# Mutating a minibinder against a VWA-like domain

The target is a VWA-like domain-containing protein from Bacilli.

Target sequence: MTWQKQLLSMINHSKDKNIALAVDVSTDEYPIETIRNIITLFDEVKEEIPLILADYKLREVTDTKKAKNIMFHTHGRASYTDALEWGQENGIEKLFYITDVTGHFWEELKIDYDVVWLIPDKFKPQVPFGKTFNLVQ

Starting binder: MTLEEQLKDYELEILVDTDESAILRVVDKKTGKPYIIYYRKDIPGSNMLDVLQDFPDINEIKQAEAQQ

Here is the predicted structure of the unmutated complex.
């Protein structure tokens, strides 16, 4: 089973939850076509899934249907704090987060929902919490 | 600003150090706020200086915005 089919299955299993997709836009080194394919997978499962775009700060919250052009801001280091706080404040129950997990967050950040880190390569990073899923075979 | 000068404003602790990755705790001495930083050793060009130079403070944010 391809990683795309596995991810689609995972999203489908969570469709009755308040889910969101976050994208680390701090670098343009991620494969943009992979990100667009993931957004399409989310949009195929459910309408009005929040799409959170963040680098060192929250840049935009839109949805997976409206996301036609993603702007990358090729600077600095990612911060996960703003996107994770948005999820907490807006009742998100499961957040999928595309990043290579080289960012930072405030140590005292409190969230009480599930996170799945979507990793754009074969590396198995350590993560602050939740679980990982590699976007490659 | 030199690495030694940056270290004056921050406290650094290595929480995890493996062959492939590290987890760092950095405290901004001015605010007392602790941050957790994830570092991958497999990424070309990454080094300890990147962690200390880009840690979240007002000056880093201002510098990053000026380059846009």
């Amino acid at each position: 089973m391809t990683w795309q089919k596995q991810l689609l299955s995972m999203i489908n299993h969570s469709k009755d939850k308040n889910i969101a997709l976050a994208v680390d836009v701090s670098t343009d080194e991620y494969p943009i076509e992979t990100i667009r394919n993931i957004i399409t997978l989310f949009d195929e499962v459910k309408e009005e899934i929040p799409l959170i775009l963040a680098d060192y700060k929250l840049r935009e919250v839109t949805d997976t249907k409206k996301a036609k052009n993603i702007m990358f801001h090729t600077h600095g280091r990612a911060s996960y704090t703003d996107a994770l706080e948005w999820g907490q404040e807006n009742g998100i129950e499961k957040l999928f987060y595309i990043t290579d997990v080289t960012g930072h967050f405030w140590e005292e950040l409190k969230i009480d929902y599930d996170v799945v880190w979507l990793i754009p390569d074969k590396f198995k990073p350590q993560v602050p919490f939740g679980k990982t899923f590699n976007l490659v075979q | 600003m030199t690495l030694e000068e940056q270290l004056k404003d921050y406290e650094l602790e290595i929480l995890v150090d493996t062959d492939e990755s590290a987890i760092l705790r950095v405290v901004d001495k001015k605010t007392g706020k602790p941050y957790i930083i994830y570092y991958r050793k497999d990424i070309p060009g990454s080094n300890m200086l990147d962690v200390l130079q880009d840690f979240p403070d007002i000056n880093e944010i201002k510098q990053a915005e000026a380059q846009q």

Nothing here is measured: all structures and outcomes are computed predictions.

1. Problem: Is Y38L, in the binder's third strand, favourable for binding? Solution: Yes, it is predicted to be, and this design becomes the parent. Leucine keeps tyrosine's backbone hydrogen bond with target G103 and its contacts with V101 and P128, while giving up F105, Q126 and V127. A compact, nonpolar side chain may fit this patch better.

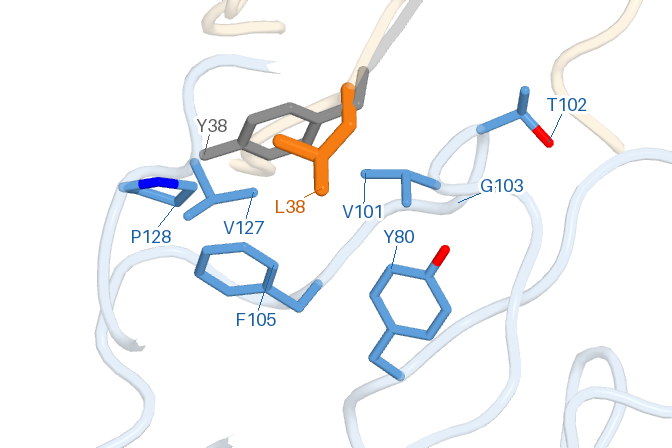
Y38L beside target V101, G103 and P128, with the old side chain gray, the new one orange and target residues blue. The close-ups each come from a single predicted structure, whose polar contacts are dashed; only those that persist from model to model count as bonds in the text.

2. Problem: True or false: the L38S design binds less tightly than the parent? Solution: True, as modelled, so leucine stays. Serine hydrogen-bonds to the backbone of target V101 but loses the packing against V101 and P128 and the backbone pairing with G103. The new bond apparently cannot replace them.

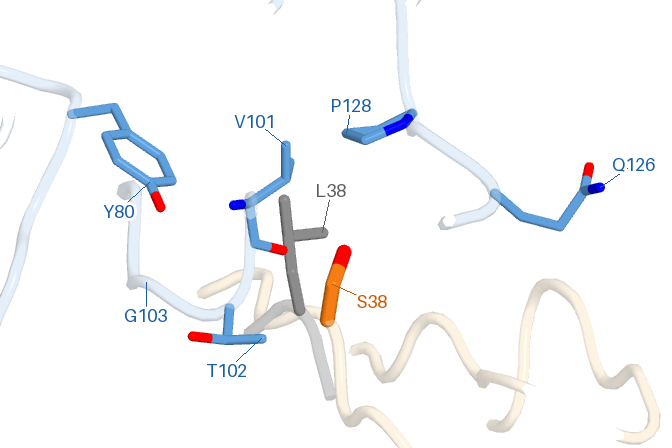
L38S with target V101, G103 and P128.

3. Problem: Does I61M, in the binder's second helix, gain or lose affinity? Solution: Neither; predicted affinity is about the same, and the parent stands. Methionine rests against target Y56, as isoleucine does, and also reaches H75, to no evident benefit.

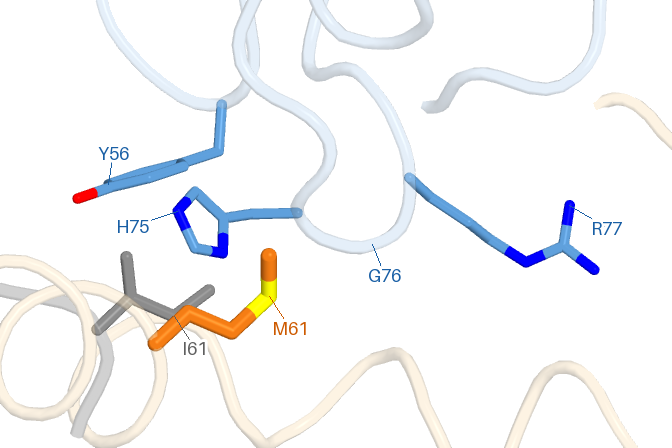
I61M near target Y56 and H75.

4. Problem: Does I36Y, in the binder's third strand, affect binding? Solution: It seems to: predicted binding weakens sharply, and isoleucine stays. Tyrosine retains the contacts with target F105 and E107 and adds a hydrogen bond to E107. However, binder R25 stops packing against E107, and binder P34 leaves target E108, suggesting that the ring disturbs its neighbours.

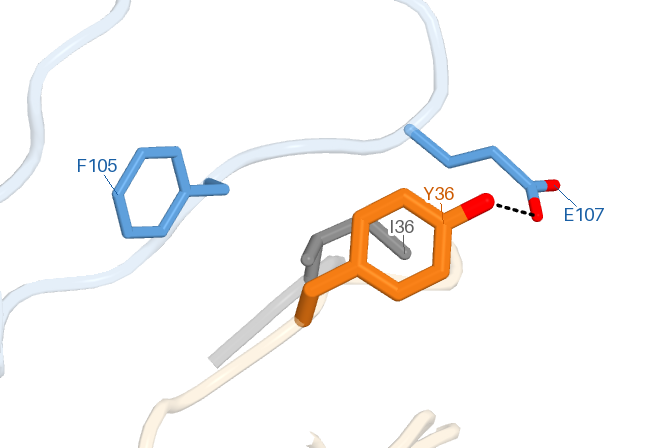
I36Y with target F105 and E107.

5. Problem: Is R40S, further along that strand, a favourable mutation? Solution: No, it is predicted to be strongly unfavourable and is dropped. Arginine forms a salt bridge with target D121, hydrogen-bonds to the D100 backbone and lies against T102 and F123. Serine keeps only F123, probably lacking the reach and charge for the rest.

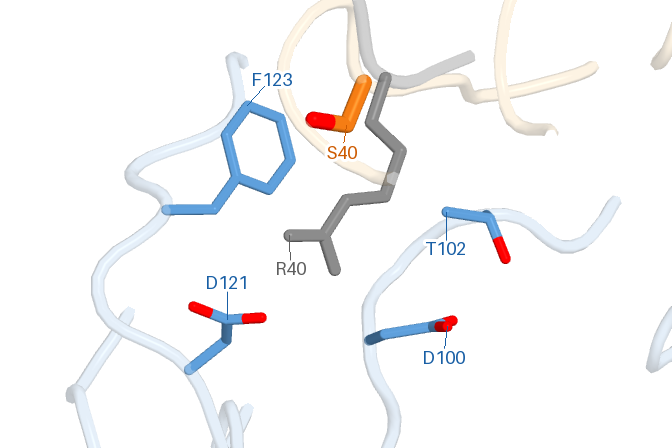
R40S with target D100, T102, D121 and F123.

6. Problem: True or false: R40F loosens binding relative to the parent? Solution: True; predicted binding is far weaker, so arginine stays. Phenylalanine cannot supply arginine's bonds to target D100 and D121, but this design cannot be placed reliably on the target, so its contacts are unknown.

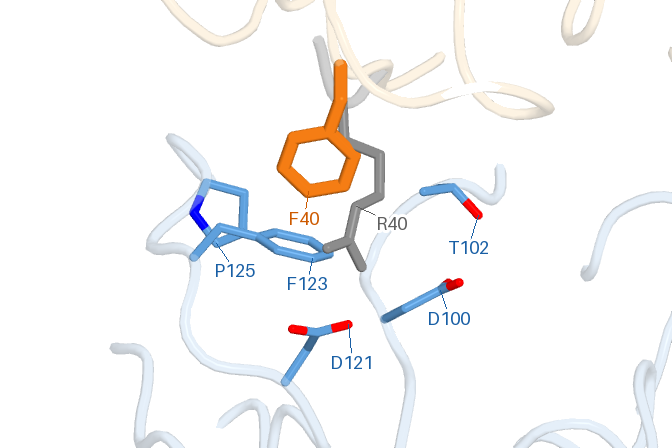
R40F near target D100, D121 and F123.

7. Problem: Does the R40H design gain or lose affinity? Solution: It loses a great deal of predicted affinity and is set aside. Histidine preserves contact with target T102 and F123 and adds P125, yet the bonds to D100 and D121 disappear. Packing alone seems insufficient here.

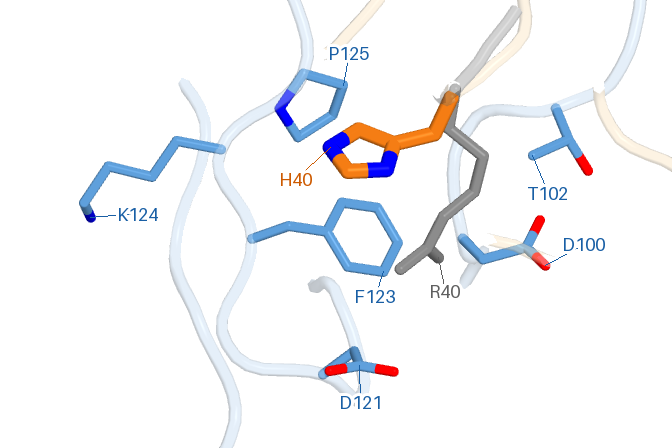
R40H among target T102, D121, F123 and P125.

8. Problem: Does R40M change how well the binder binds? Solution: Apparently so: modelled binding is much weaker, and the parent stands. Methionine touches target F123 and P125 but loses D100, T102 and D121. It is long and flexible, so arginine's advantage probably lies in its charged, hydrogen-bonding tip.

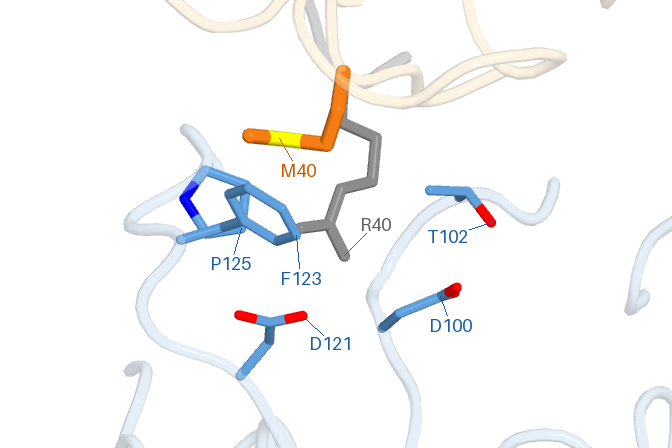
R40M beside target D121, F123 and P125.

9. Problem: Would you call S21H, in the binder's second strand, favourable? Solution: No, the prediction is highly unfavourable, and serine stays. Histidine keeps serine's contacts with target F123 and P125 and its bond to the Q126 backbone, and adds packing against Q126. Binder L38 loses target P128, which may signal crowding, though the contacts do not fully explain so large a drop.

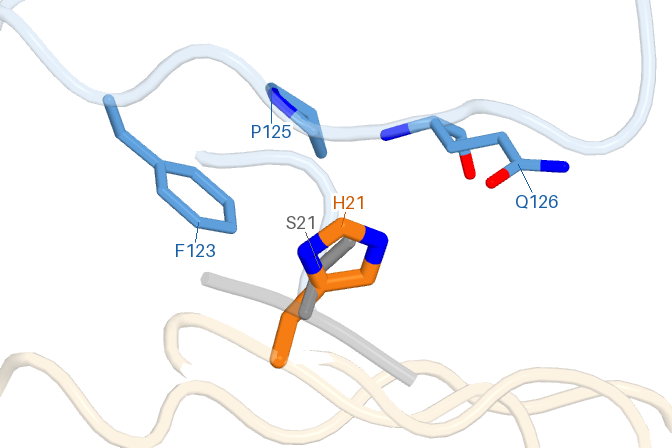
S21H with target F123, P125 and Q126.

10. Problem: True or false: E65D, in the binder's second helix, weakens binding? Solution: False; computed binding is roughly equal, and the parent is kept. Aspartate preserves the hydrogen bonds to target Y56 and H75 and the salt bridge with R59, so either acid appears to serve.

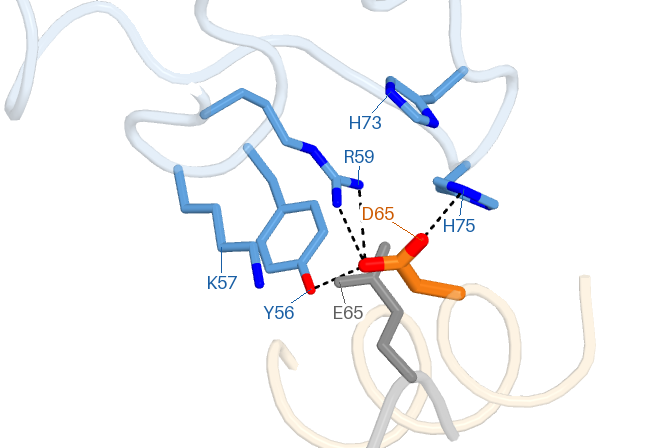
E65D near target Y56, R59 and H75.

11. Problem: Does R25M, in the binder's second strand, raise or lower affinity? Solution: It lowers predicted affinity greatly and is discarded. Arginine lies against target E107 and forms a salt bridge that neutral methionine cannot make. That loss is a plausible cause, but the design's placement is too uncertain to check it.

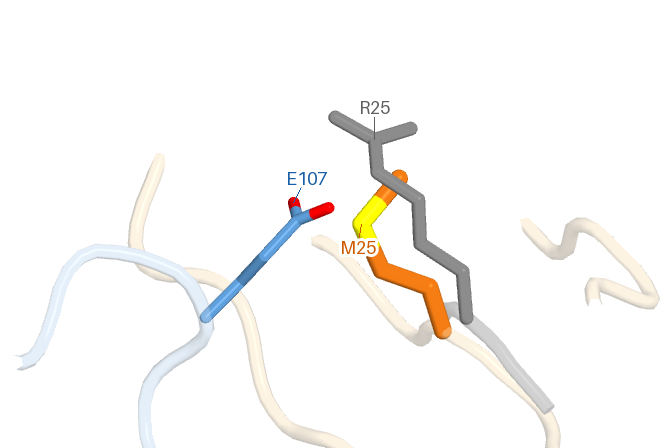
R25M laid onto the parent's pose, beside target E107.

12. Problem: Does D42F, in a binder loop, affect binding? Solution: It doesn't appear to in the prediction, and aspartate stays. Aspartate touches target F123, whereas phenylalanine finds no lasting partner. Other contacts shift both ways, so the loop's contact may be dispensable or compensated for.

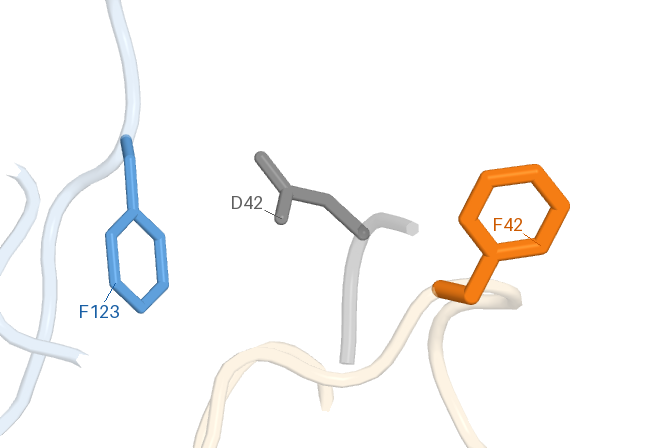
D42F with target F123.

13. Problem: Is R40G, back in the binder's third strand, favourable? Solution: No, it is computed to be very unfavourable and is not kept. Without a side chain, glycine only grazes target T102 and F123. The bonds to D100 and D121 are again missing, the likely common cause at this position.

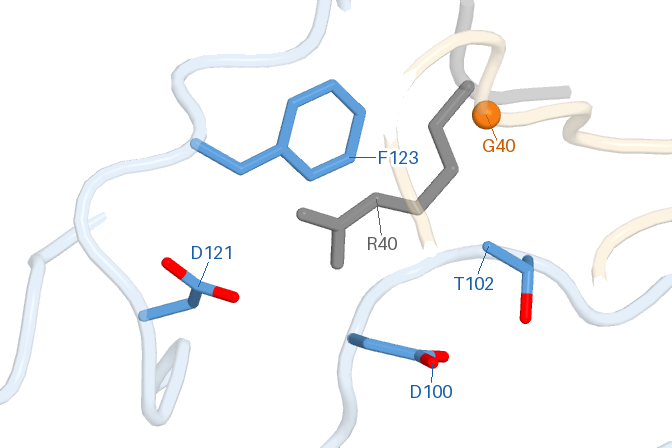
R40G with target D100, T102, D121 and F123.

14. Problem: True or false: with P56K in its second helix, the binder holds less tightly? Solution: False; it is predicted to bind far more tightly and becomes the parent. Proline only brushes target H104, and lysine has no stable target contact. Nearby, however, binder D57 gains a salt bridge with target R77, and binder I58 settles against the same arginine. Proline disrupts helical hydrogen bonding, so removing it may let the helix sit better.

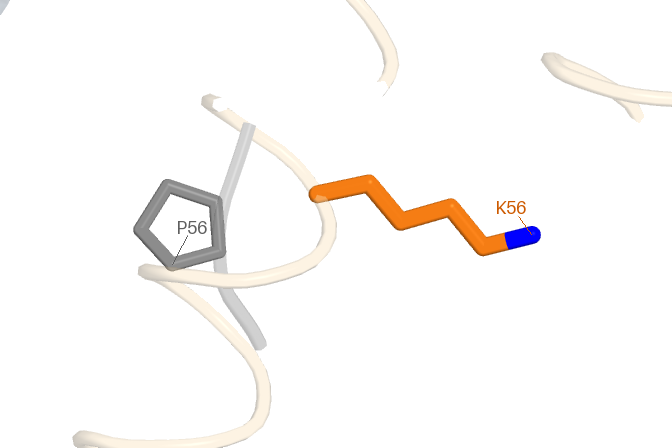
P56K with the old binder laid onto the new pose and no target residue close enough to draw.

15. Problem: Does Q6F, in the binder's first helix, gain or lose affinity against this parent? Solution: It gains predicted affinity and is carried forward. Neither glutamine nor phenylalanine touches the target consistently, so the contacts do not explain the gain.

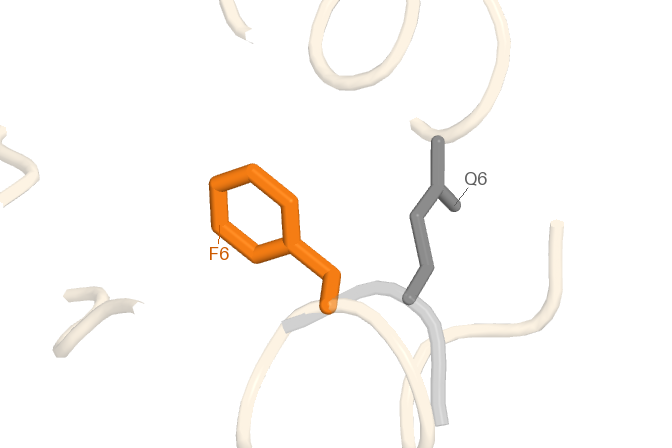
Q6F, with no target residue near enough to show.

16. Problem: Does L38H, in the binder's third strand, alter binding? Solution: It seems to: modelled binding falls steeply, and leucine stays. Histidine keeps the pairing with target G103 and adds hydrogen bonds to the V101 and Q126 backbones, but loses P128, while binder R40 loses its bond to target D100. As with serine, polarity appears ill suited to this patch.

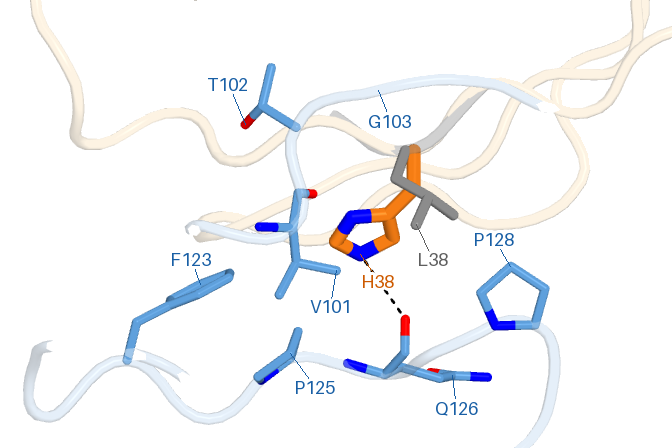
L38H among target V101, G103, Q126 and P128.

17. Problem: Is Y35F, in the same strand, favourable? Solution: It is predicted to be neutral, and tyrosine stays. Both rings lie against target F105 and W106, suggesting that the hydroxyl contributes little.

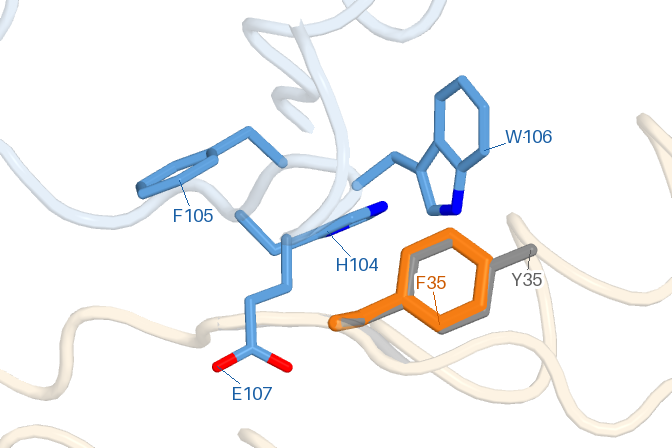
Y35F beside target F105 and W106.

The best design carries Q6F, Y38L and P56K and is predicted to bind far better than the start: MTLEEFLKDYELEILVDTDESAILRVVDKKTGKPYIILYRKDIPGSNMLDVLQDFKDINEIKQAEAQQ

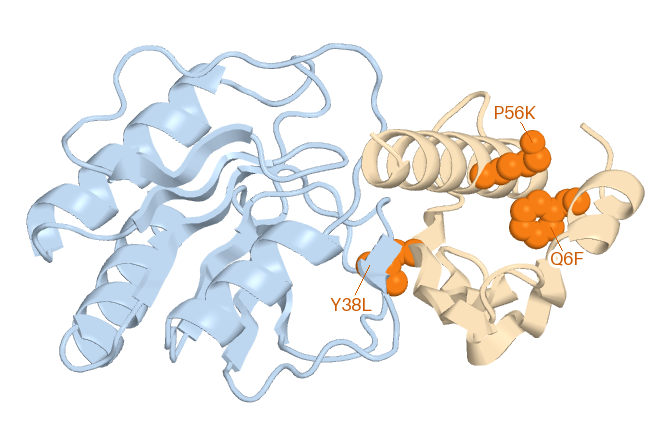
The final complex, with the target pale blue, the binder pale orange and the side chains changed by Q6F, Y38L and P56K as orange spheres.

The predictions favour a binder whose third strand pairs backbone to backbone with target G103, F105 and E107. Along that strand they prefer leucine at 38, against target V101 and P128, and isoleucine over tyrosine at 36, while either tyrosine or phenylalanine serves at 35. Two binder arginines flank this pairing: R40, which reaches target D100 and D121 and tolerates none of the replacements tried, and R25, which meets target E107.

In the binder's second helix, the predictions favour lysine over proline at 56, with D57 and I58 engaging target R77. Isoleucine or methionine at 61 and either acid at 65 suit target Y56. Phenylalanine at binder position 6 is also preferred, for unclear reasons. The predictions argue against removing either arginine, placing a polar side chain at 38, or adding a bulky ring at 21 or 36, even when the mutation brings an extra contact.